Q: The target is a HipA N-terminal subdomain 1 domain-containing protein from Kosmotogaceae, possibly just one domain of it: MRKAVLYYRAEPDRKIPIGFLVFDGKHYSFEYDETALKNSETSSLIDILPFSRQTVTYSNKLFPFFSRRLPDKKRRDYHTILDRFGIRNNAELELLFVNNGRLPTDNFEITEIR

The starting binder is a nanobody: QVQLVESGGGLVQAGGSLRLSCTASGRTSSLSDMAWFRQAPGKERDRVSAIHLILGRTWYHDSVKGRFTISRDNAKNTVYLQMNSLKPEDTAVYYCAAKSSFLGDRPESYQYWGQGTQVTVSS

A model of the two together, with the target as the first chain:
């Protein structure tokens, strides 16, 4: 079982937990953090995210919100990228965690929990 | 497939202290939250304290804030409830509970329960 926290970087040195991504070896699930649902700073961010506020969101595939942060599999250097980071298995999750899933276009980051 | 075992209950004088322990076994990696509930005779089971097993965030019912402290020993899969400045109204059966979902604070949100341990505070 692999677990990660989705954070929002409200300030350069302050990040707020938003929700939890879980992979059980077969399915992905996402749930929001209860405090983030009630927090006025994060509630409007949550309104535009594609996950249920009341229940667990399940998928057989990594959710598009996360998978859009990954290198395109059609890149000619895709396997070189995997080799550079020593990735053999679970390439999507490993790639997601390499740079904390950061994009230059938003302030979300993802941190794996042991 | 998670088993919870409480210990540490007993009889104590008002103003005294007790420390409850709850040890989890089985598929504990699926757990997201552990909590202590209490139930006095004729009353509903109420959540006393909780700890978020991912974030480490703690929660306390207003009636116990400043008196009770929840903590966790990750290596032992054990949570503790340190109960100080006990009052007769703290008298109840205390239950350890756990869940795999991240939302919900009601008893029905919790999938796993211990047997309960009696705490009796005499005046």
């Amino acid at each position: 079982m692999r677990k990660a926290v989705l954070y929002y970087r409200a300030e350069p040195d302050r990040k707020i937990p938003i929700g939890f991504l879980v992979f059980d070896g077969k399915h992905y699930s996402f749930e929001y953090d209860e405090t983030a649902l009630k927090n006025s700073e994060t509630s409007s961010l949550i309104d535009i995210l594609p996950f249920s506020r009341q229940t667990v969101t399940y998928s057989n595939k990594l959710f598009p919100f996360f998978s859009r942060r990954l290198p395109d599999k059609k890149r000619r250097d895709y396997h070189t990228i995997l080799d550079r980071f020593g990735i053999r298995n679970n390439a999507e999750l490993e790639l997601l965690f390499v740079n904390n899933g950061r994009l230059p276009t938003d302030n979300f980051e993802i941190t794996e929990i042991r | 497939q998670v088993q919870l075992v409480e210990s540490g209950g007993g009889l104590v004088q008002a103003g005294g202290s007790l420390r409850l322990s709850c040890t989890a076994s089985g598929r504990t990696s699926s757990l997201s939250d552990m909590a202590w509930f209490r139930q006095a005779p004729g009353k509903e089971r109420d959540r006393v304290s909780a700890i978020h097993l991912i974030l480490g965030r703690t929660w306390y019912h207003d009636s116990v804030k400043g008196r009770f402290t929840i903590s966790r020993d990750n290596a032992k899969n054990t949570v503790y409830l340190q109960m100080n400045s006990l009052k007769p109204e703290d008298t109840a059966v205390y239950y350890c509970a756990a869940k795999s979902s991240f939302l919900g604070d009601r008893p029905e949100s919790y999938q796993y329960w211990g047997q309960g341990t009696q705490v009796t505070v005499s005046s």

How does it sit?

A: In CDR1, S29 and L31 make backbone hydrogen bonds to target K3, and S30 rests on target M1. In CDR2, H52, I54 and L55 gather around target F20, while R57 pairs with target D33. CDR3 sets F102 against target F20, V22 and E31, and L103 against target E34 and L37. Numbering runs sequentially along each chain, without an antibody scheme. All structures and outcomes here are computed, and only experiments could confirm them.

Q: What does S30→A + F102→E + L103→F do?

A: Besides the packing just described, F102 has a backbone hydrogen bond to target E31. The variant is predicted to bind far more weakly than the start, which stays the running best. No reliable pose emerges. A carboxylate probably suits the greasy patch at target F20 and V22 poorly, though any of the swaps could contribute.

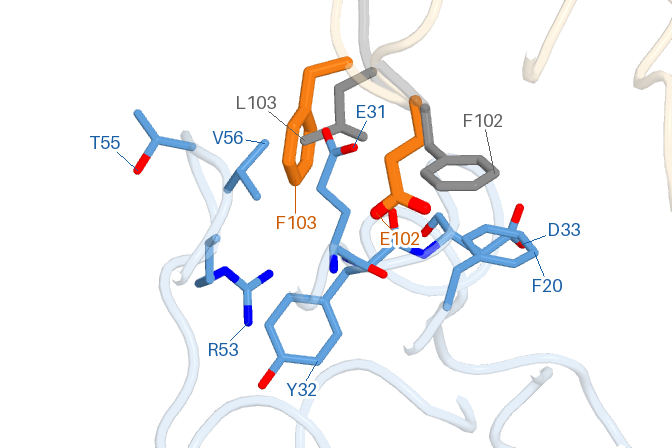
L103→F and F102→E are overlaid on the earlier pose near target F20, E31 and Y32, with old side chains gray, new ones orange and target residues blue. In every panel, a dashed line is a polar contact in that particular model; some don't hold up in repeat predictions, and the text doesn't count them.

Q: And L31→F + S101→P + F102→H?

A: L31 bonds to target K3, S101 grazes target E31, and F102 covers the target's F20 patch. This round underperforms badly in silico, with no dependable placement. Histidine is more polar than phenylalanine, and proline may bend CDR3 out of shape.

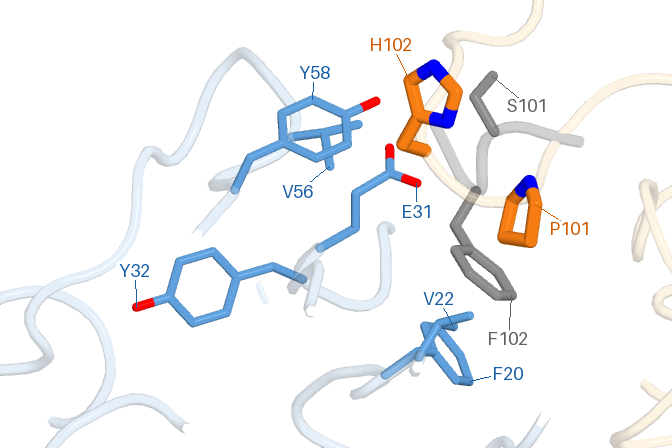
F102→H and S101→P are superimposed on the earlier pose beside target F20, V22 and E31.

Q: What about R57→G + G104→S?

A: R57 forms a salt bridge with target D33 and a hydrogen bond with target T35, while G104 just brushes target E34. Predicted binding is much weaker and the pose uncertain. Glycine has no side chain to replace arginine's bonds, which is a plausible cause.

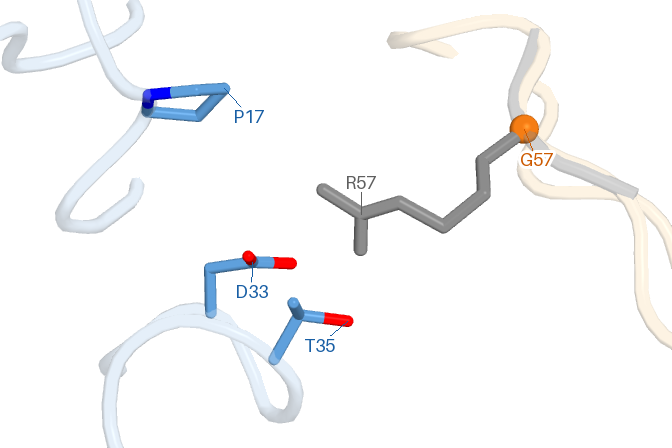
R57→G is laid onto the earlier pose near target P17, D33 and T35.

Q: How does F102→Y + L103→I fare?

A: F102 lies against target F20, V22 and E31, and L103 against target E34 and L37. The pair underperforms in silico by a wide margin and yields no trustworthy pose. Both swaps are chemically mild, so this loop may have little room for an added hydroxyl or a shifted branch.

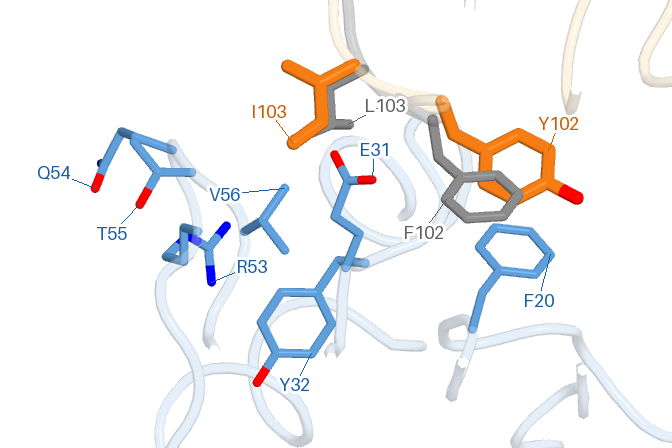
L103→I and F102→Y are overlaid on the earlier pose by target F20, E31 and Y32.

Q: What comes of S30→N + L55→V + F102→I?

A: S30 touches target M1, L55 covers target P17 and F20, and F102 also meets that F20. The variant is predicted to bind far more weakly, and its placement is unresolved. Shortening one side chain and removing another's ring may leave target F20 poorly covered.

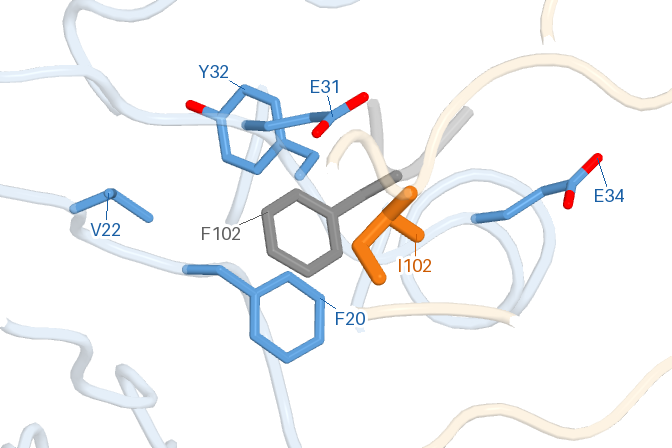
F102→I appears with target F20, V22 and E31.

Q: And F102→V alone?

A: This replaces the ring lying on target F20, V22 and E31. It underperforms in silico, without a reliable pose. Here the loss belongs to one position, and it suggests that being hydrophobic is insufficient: valine probably lacks the reach and flat face of phenylalanine.

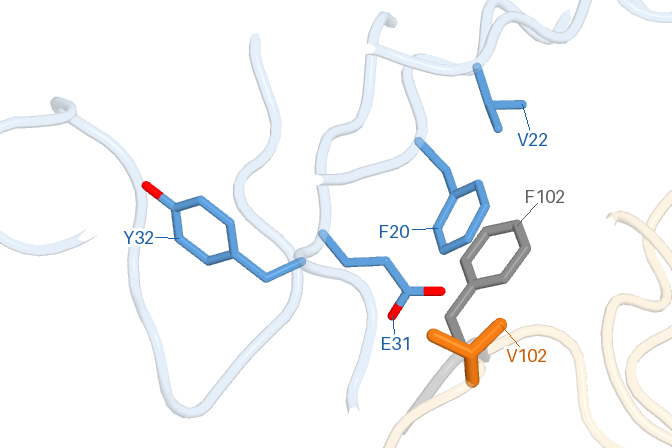
F102→V is shown beside target F20, V22, E31 and Y32.

Q: What happens with S30→K + G104→Q?

A: S30 leans on target M1, and G104 skims target E34. Modelled binding is far weaker, with no credible arrangement. Lysine might be repelled near target K3, or CDR3 might need glycine's flexibility, but the round cannot separate these ideas.

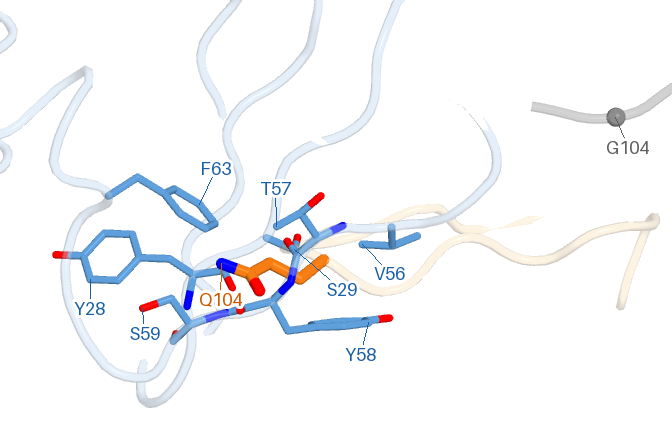
G104→Q is superimposed on the earlier pose near target V56, T57 and Y58.

Q: How about H52→M + F102→D + L103→K?

A: H52 and F102 both contact target F20, and L103 contacts target E34 and L37. The combination heavily underperforms in silico and cannot be placed with confidence. Putting charges at two hydrophobic contacts probably makes them costly to bury.

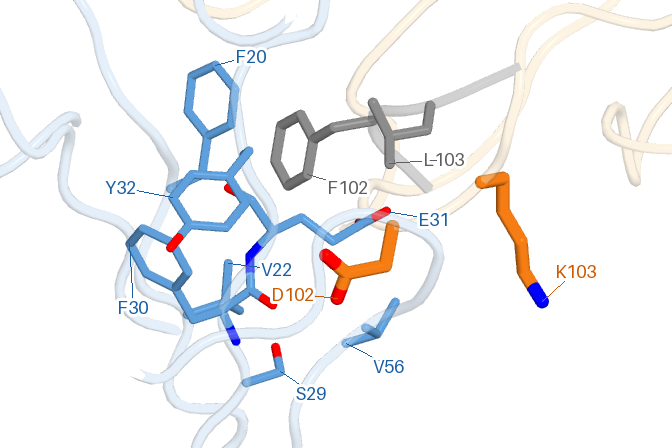
F102→D and L103→K are laid onto the earlier pose by target F20, V22 and E31.

Q: What does S29→D + H52→N do?

A: S29 has a backbone hydrogen bond to target K3, and H52 sits against target F20. This variant is predicted to bind more tightly and becomes the running best. D29 keeps the bond, N52 only grazes target F20 and D33, and binder L103 gains packing and a backbone hydrogen bond with target E31. Aspartate may complement the charge of target K3, or the smaller asparagine may let CDR3 settle closer. Neither swap is tested alone.

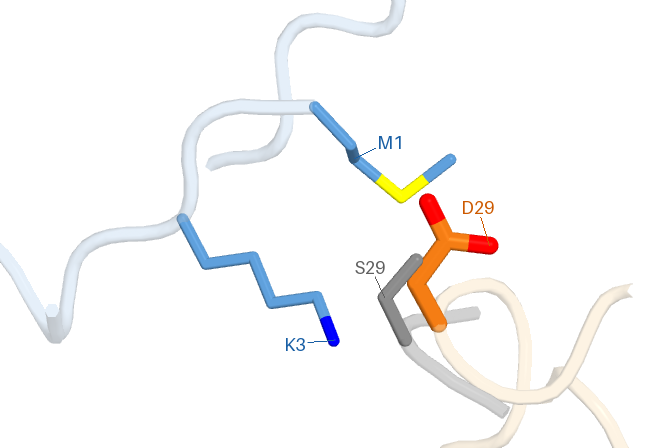
S29→D appears beside target M1 and K3.

Q: With those two carried forward, what about S101→R?

A: S101 makes only glancing contact with target E31. The swap underperforms sharply in silico, leaving no dependable pose. Arginine near a glutamate looks reasonable, and the contacts do not explain the loss.

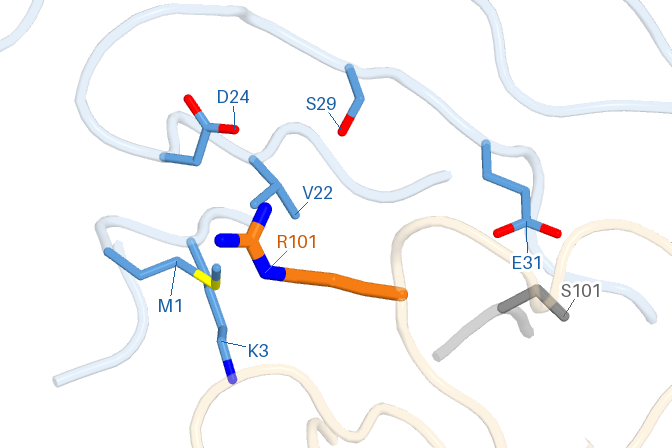
S101→R is overlaid on the earlier pose near target V22, D24 and E31.

Q: And I54→L + S109→D?

A: In the running best, I54 nestles against target K3, F20 and I113, while S109 has no lasting target contact. The pair is predicted to bind much more weakly. The pose shifts: L54 keeps target K3 and F20 but loses I113, and binder L103 stops packing against target E31. Leucine's shape or an indirect effect of the new charge could be responsible.

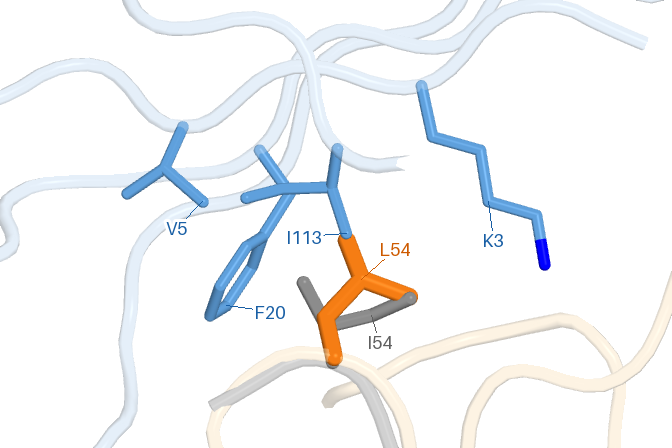
I54→L is shown with target K3, V5, F20 and I113.

Q: How does R57→H + S101→K + G104→D fare?

A: R57 bonds to target D33 and T35, S101 brushes target E31, and G104 now has no consistent contact. In silico it underperforms severely, and the pose is undetermined. Histidine is shorter than arginine and mostly neutral, so it probably cannot sustain the salt bridge, though the CDR3 swaps may also matter.

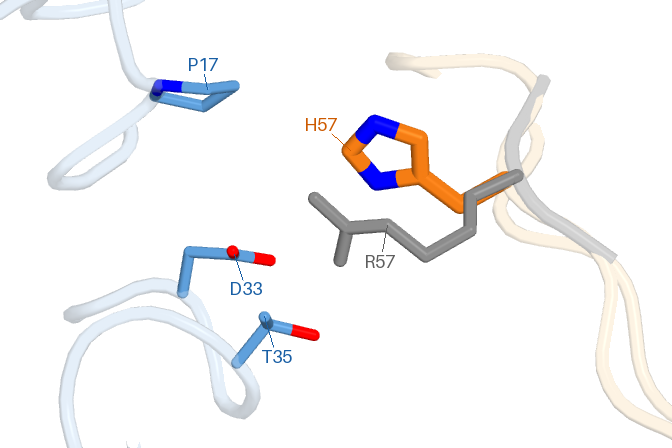
R57→H is superimposed on the earlier pose by target P17, D33 and T35.

Q: What about the binder swaps D33→S + I54→L + S100→T?

A: Binder D33 and S100 have no persistent target contacts, while I54 meets target K3, F20 and I113. This round outperforms the running best in silico, and all three swaps are kept. L54 retains all those partners this time, and binder S33 and T100 still make no stable contact, so the contacts leave the gain unexplained. The loops may be better supported, and leucine's fit seems to depend on the swaps that accompany it.

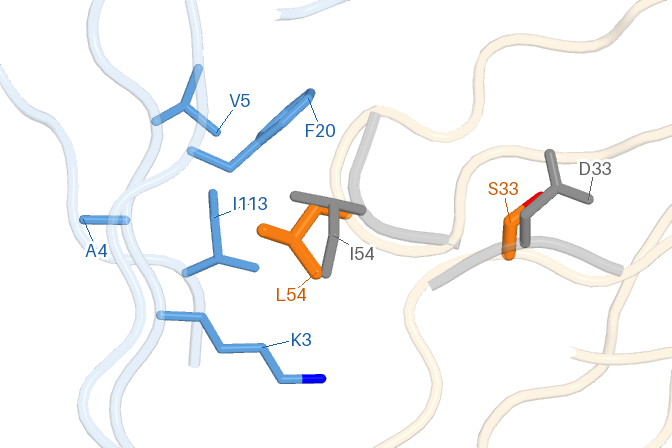
Binder I54→L and D33→S appear with target K3, V5, F20 and I113.

Q: What comes of D29→F + F102→Y?

A: D29 bonds through the backbone to target K3. F102 now lies on target F20 and E31, with its backbone bond to the latter. Predicted binding is far weaker. Y102 keeps those contacts, and F29 keeps its bond while adding packing on target M1 and K3. Binder R57 gains packing on target T35 and binder S101 a hydrogen bond to target E31, but L103 loses target L37. That loss, the missing negative charge or a buried hydroxyl may outweigh the added contacts.

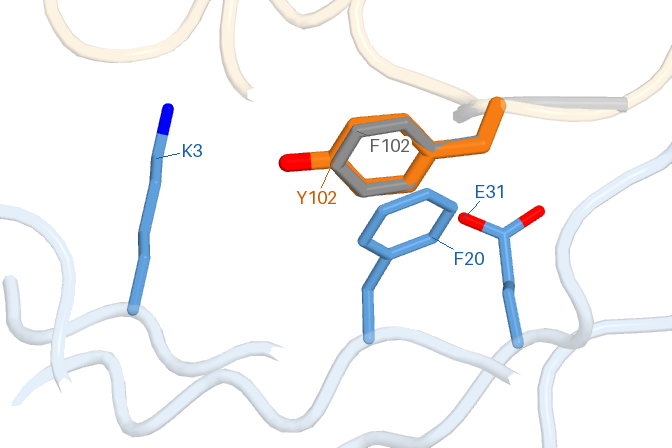
F102→Y is shown near target K3, F20 and E31.

Q: And S101→R on the current running best?

A: S101 lightly touches target E31 and V56. Now the swap is predicted to bind more tightly, and it is carried forward. R101 forms a salt bridge with target E31 and lies along target V56. Binder L54 gains target V5, while binder L31 loses its bond to target K3. Only D33→S + I54→L + S100→T separates this from the earlier attempt, so that set may position the loops to accommodate arginine.

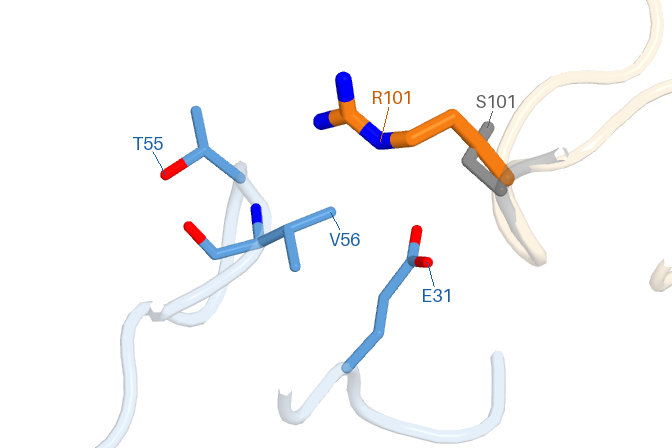
S101→R appears with target E31, T55 and V56.

Q: What does R101→L do?

A: R101 pairs with target E31 and rests on target V56. Predicted binding is about the same, so the running best keeps arginine. L101 packs against both residues without a salt bridge, and binder L103 loses its packing on target E31. Filling this space may matter as much as pairing the charges.

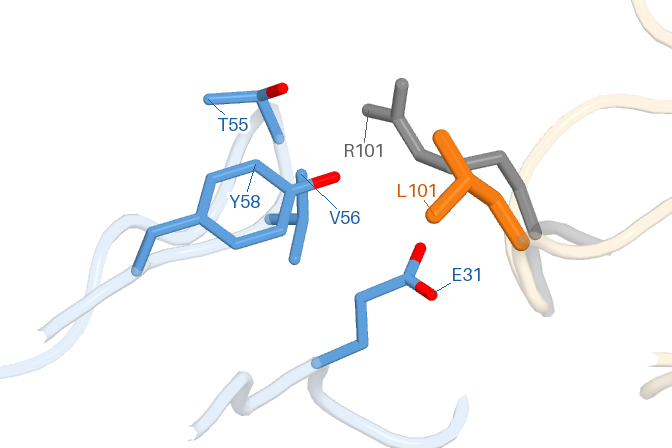
R101→L is shown beside target E31, V56 and Y58.

Q: How about S30→P + F102→R?

A: S30 contacts target M1, and F102 holds target F20 and E31. The variant greatly underperforms in silico, with no reliable pose. Arginine probably replaces the ring poorly despite the nearby glutamate, and proline may distort CDR1.

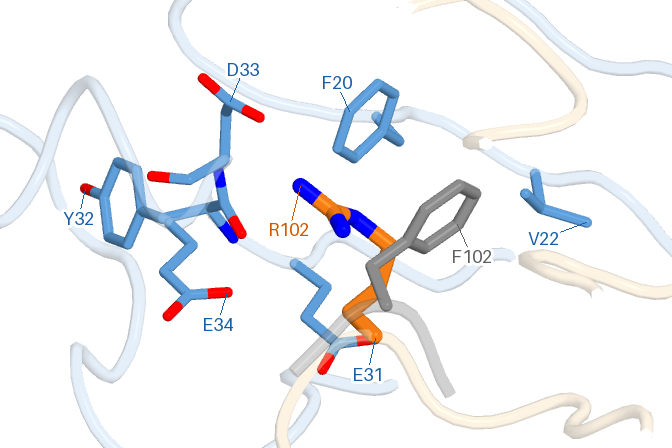
F102→R is laid onto the earlier pose near target F20, V22 and E31.

Q: Which design comes out best overall?

A: The one carrying S29→D + D33→S + H52→N + I54→L + S100→T + S101→R. Its interface is modelled with confidence, and it is predicted to bind far more tightly than the start: QVQLVESGGGLVQAGGSLRLSCTASGRTDSLSSMAWFRQAPGKERDRVSAINLLLGRTWYHDSVKGRFTISRDNAKNTVYLQMNSLKPEDTAVYYCAAKTRFLGDRPESYQYWGQGTQVTVSS

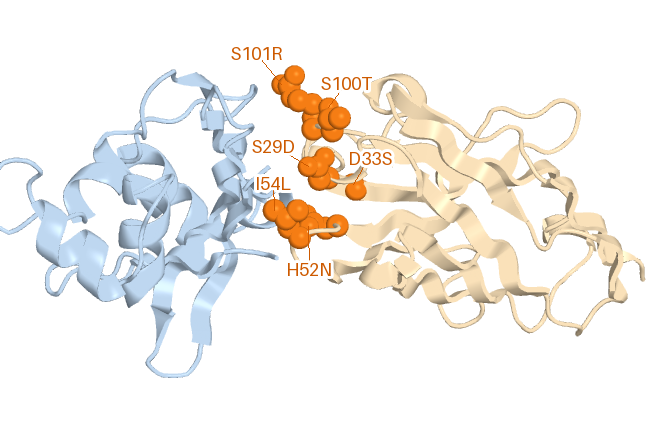
The whole final complex shows the target in pale blue and the binder in pale orange, with side chains that differ from the start as orange spheres.

Q: What does this target want from a binder?

A: The predictions favor hydrophobic cover around target F20, supplied by binder L54, L55 and F102, with the leucines also reaching target V5. Binder F102 and L103 make backbone hydrogen bonds to target E31, and L103 extends to target E34 and L37. Around this core, they favor R57 bonding to target D33 and T35, and small polar residues, D29 and S30, near target M1 and K3. At binder position 101, arginine and leucine do about equally well against target E31 and V56, although arginine helps only with the swaps at binder 33, 54 and 100 in place.

They argue against replacing binder F102: every variant that does so loses ground, though only valine is tested alone. Swaps at binder S30, R57, L103 and G104 also appear only in variants predicted to bind more weakly, but always alongside other changes, so the case for preserving each is less certain.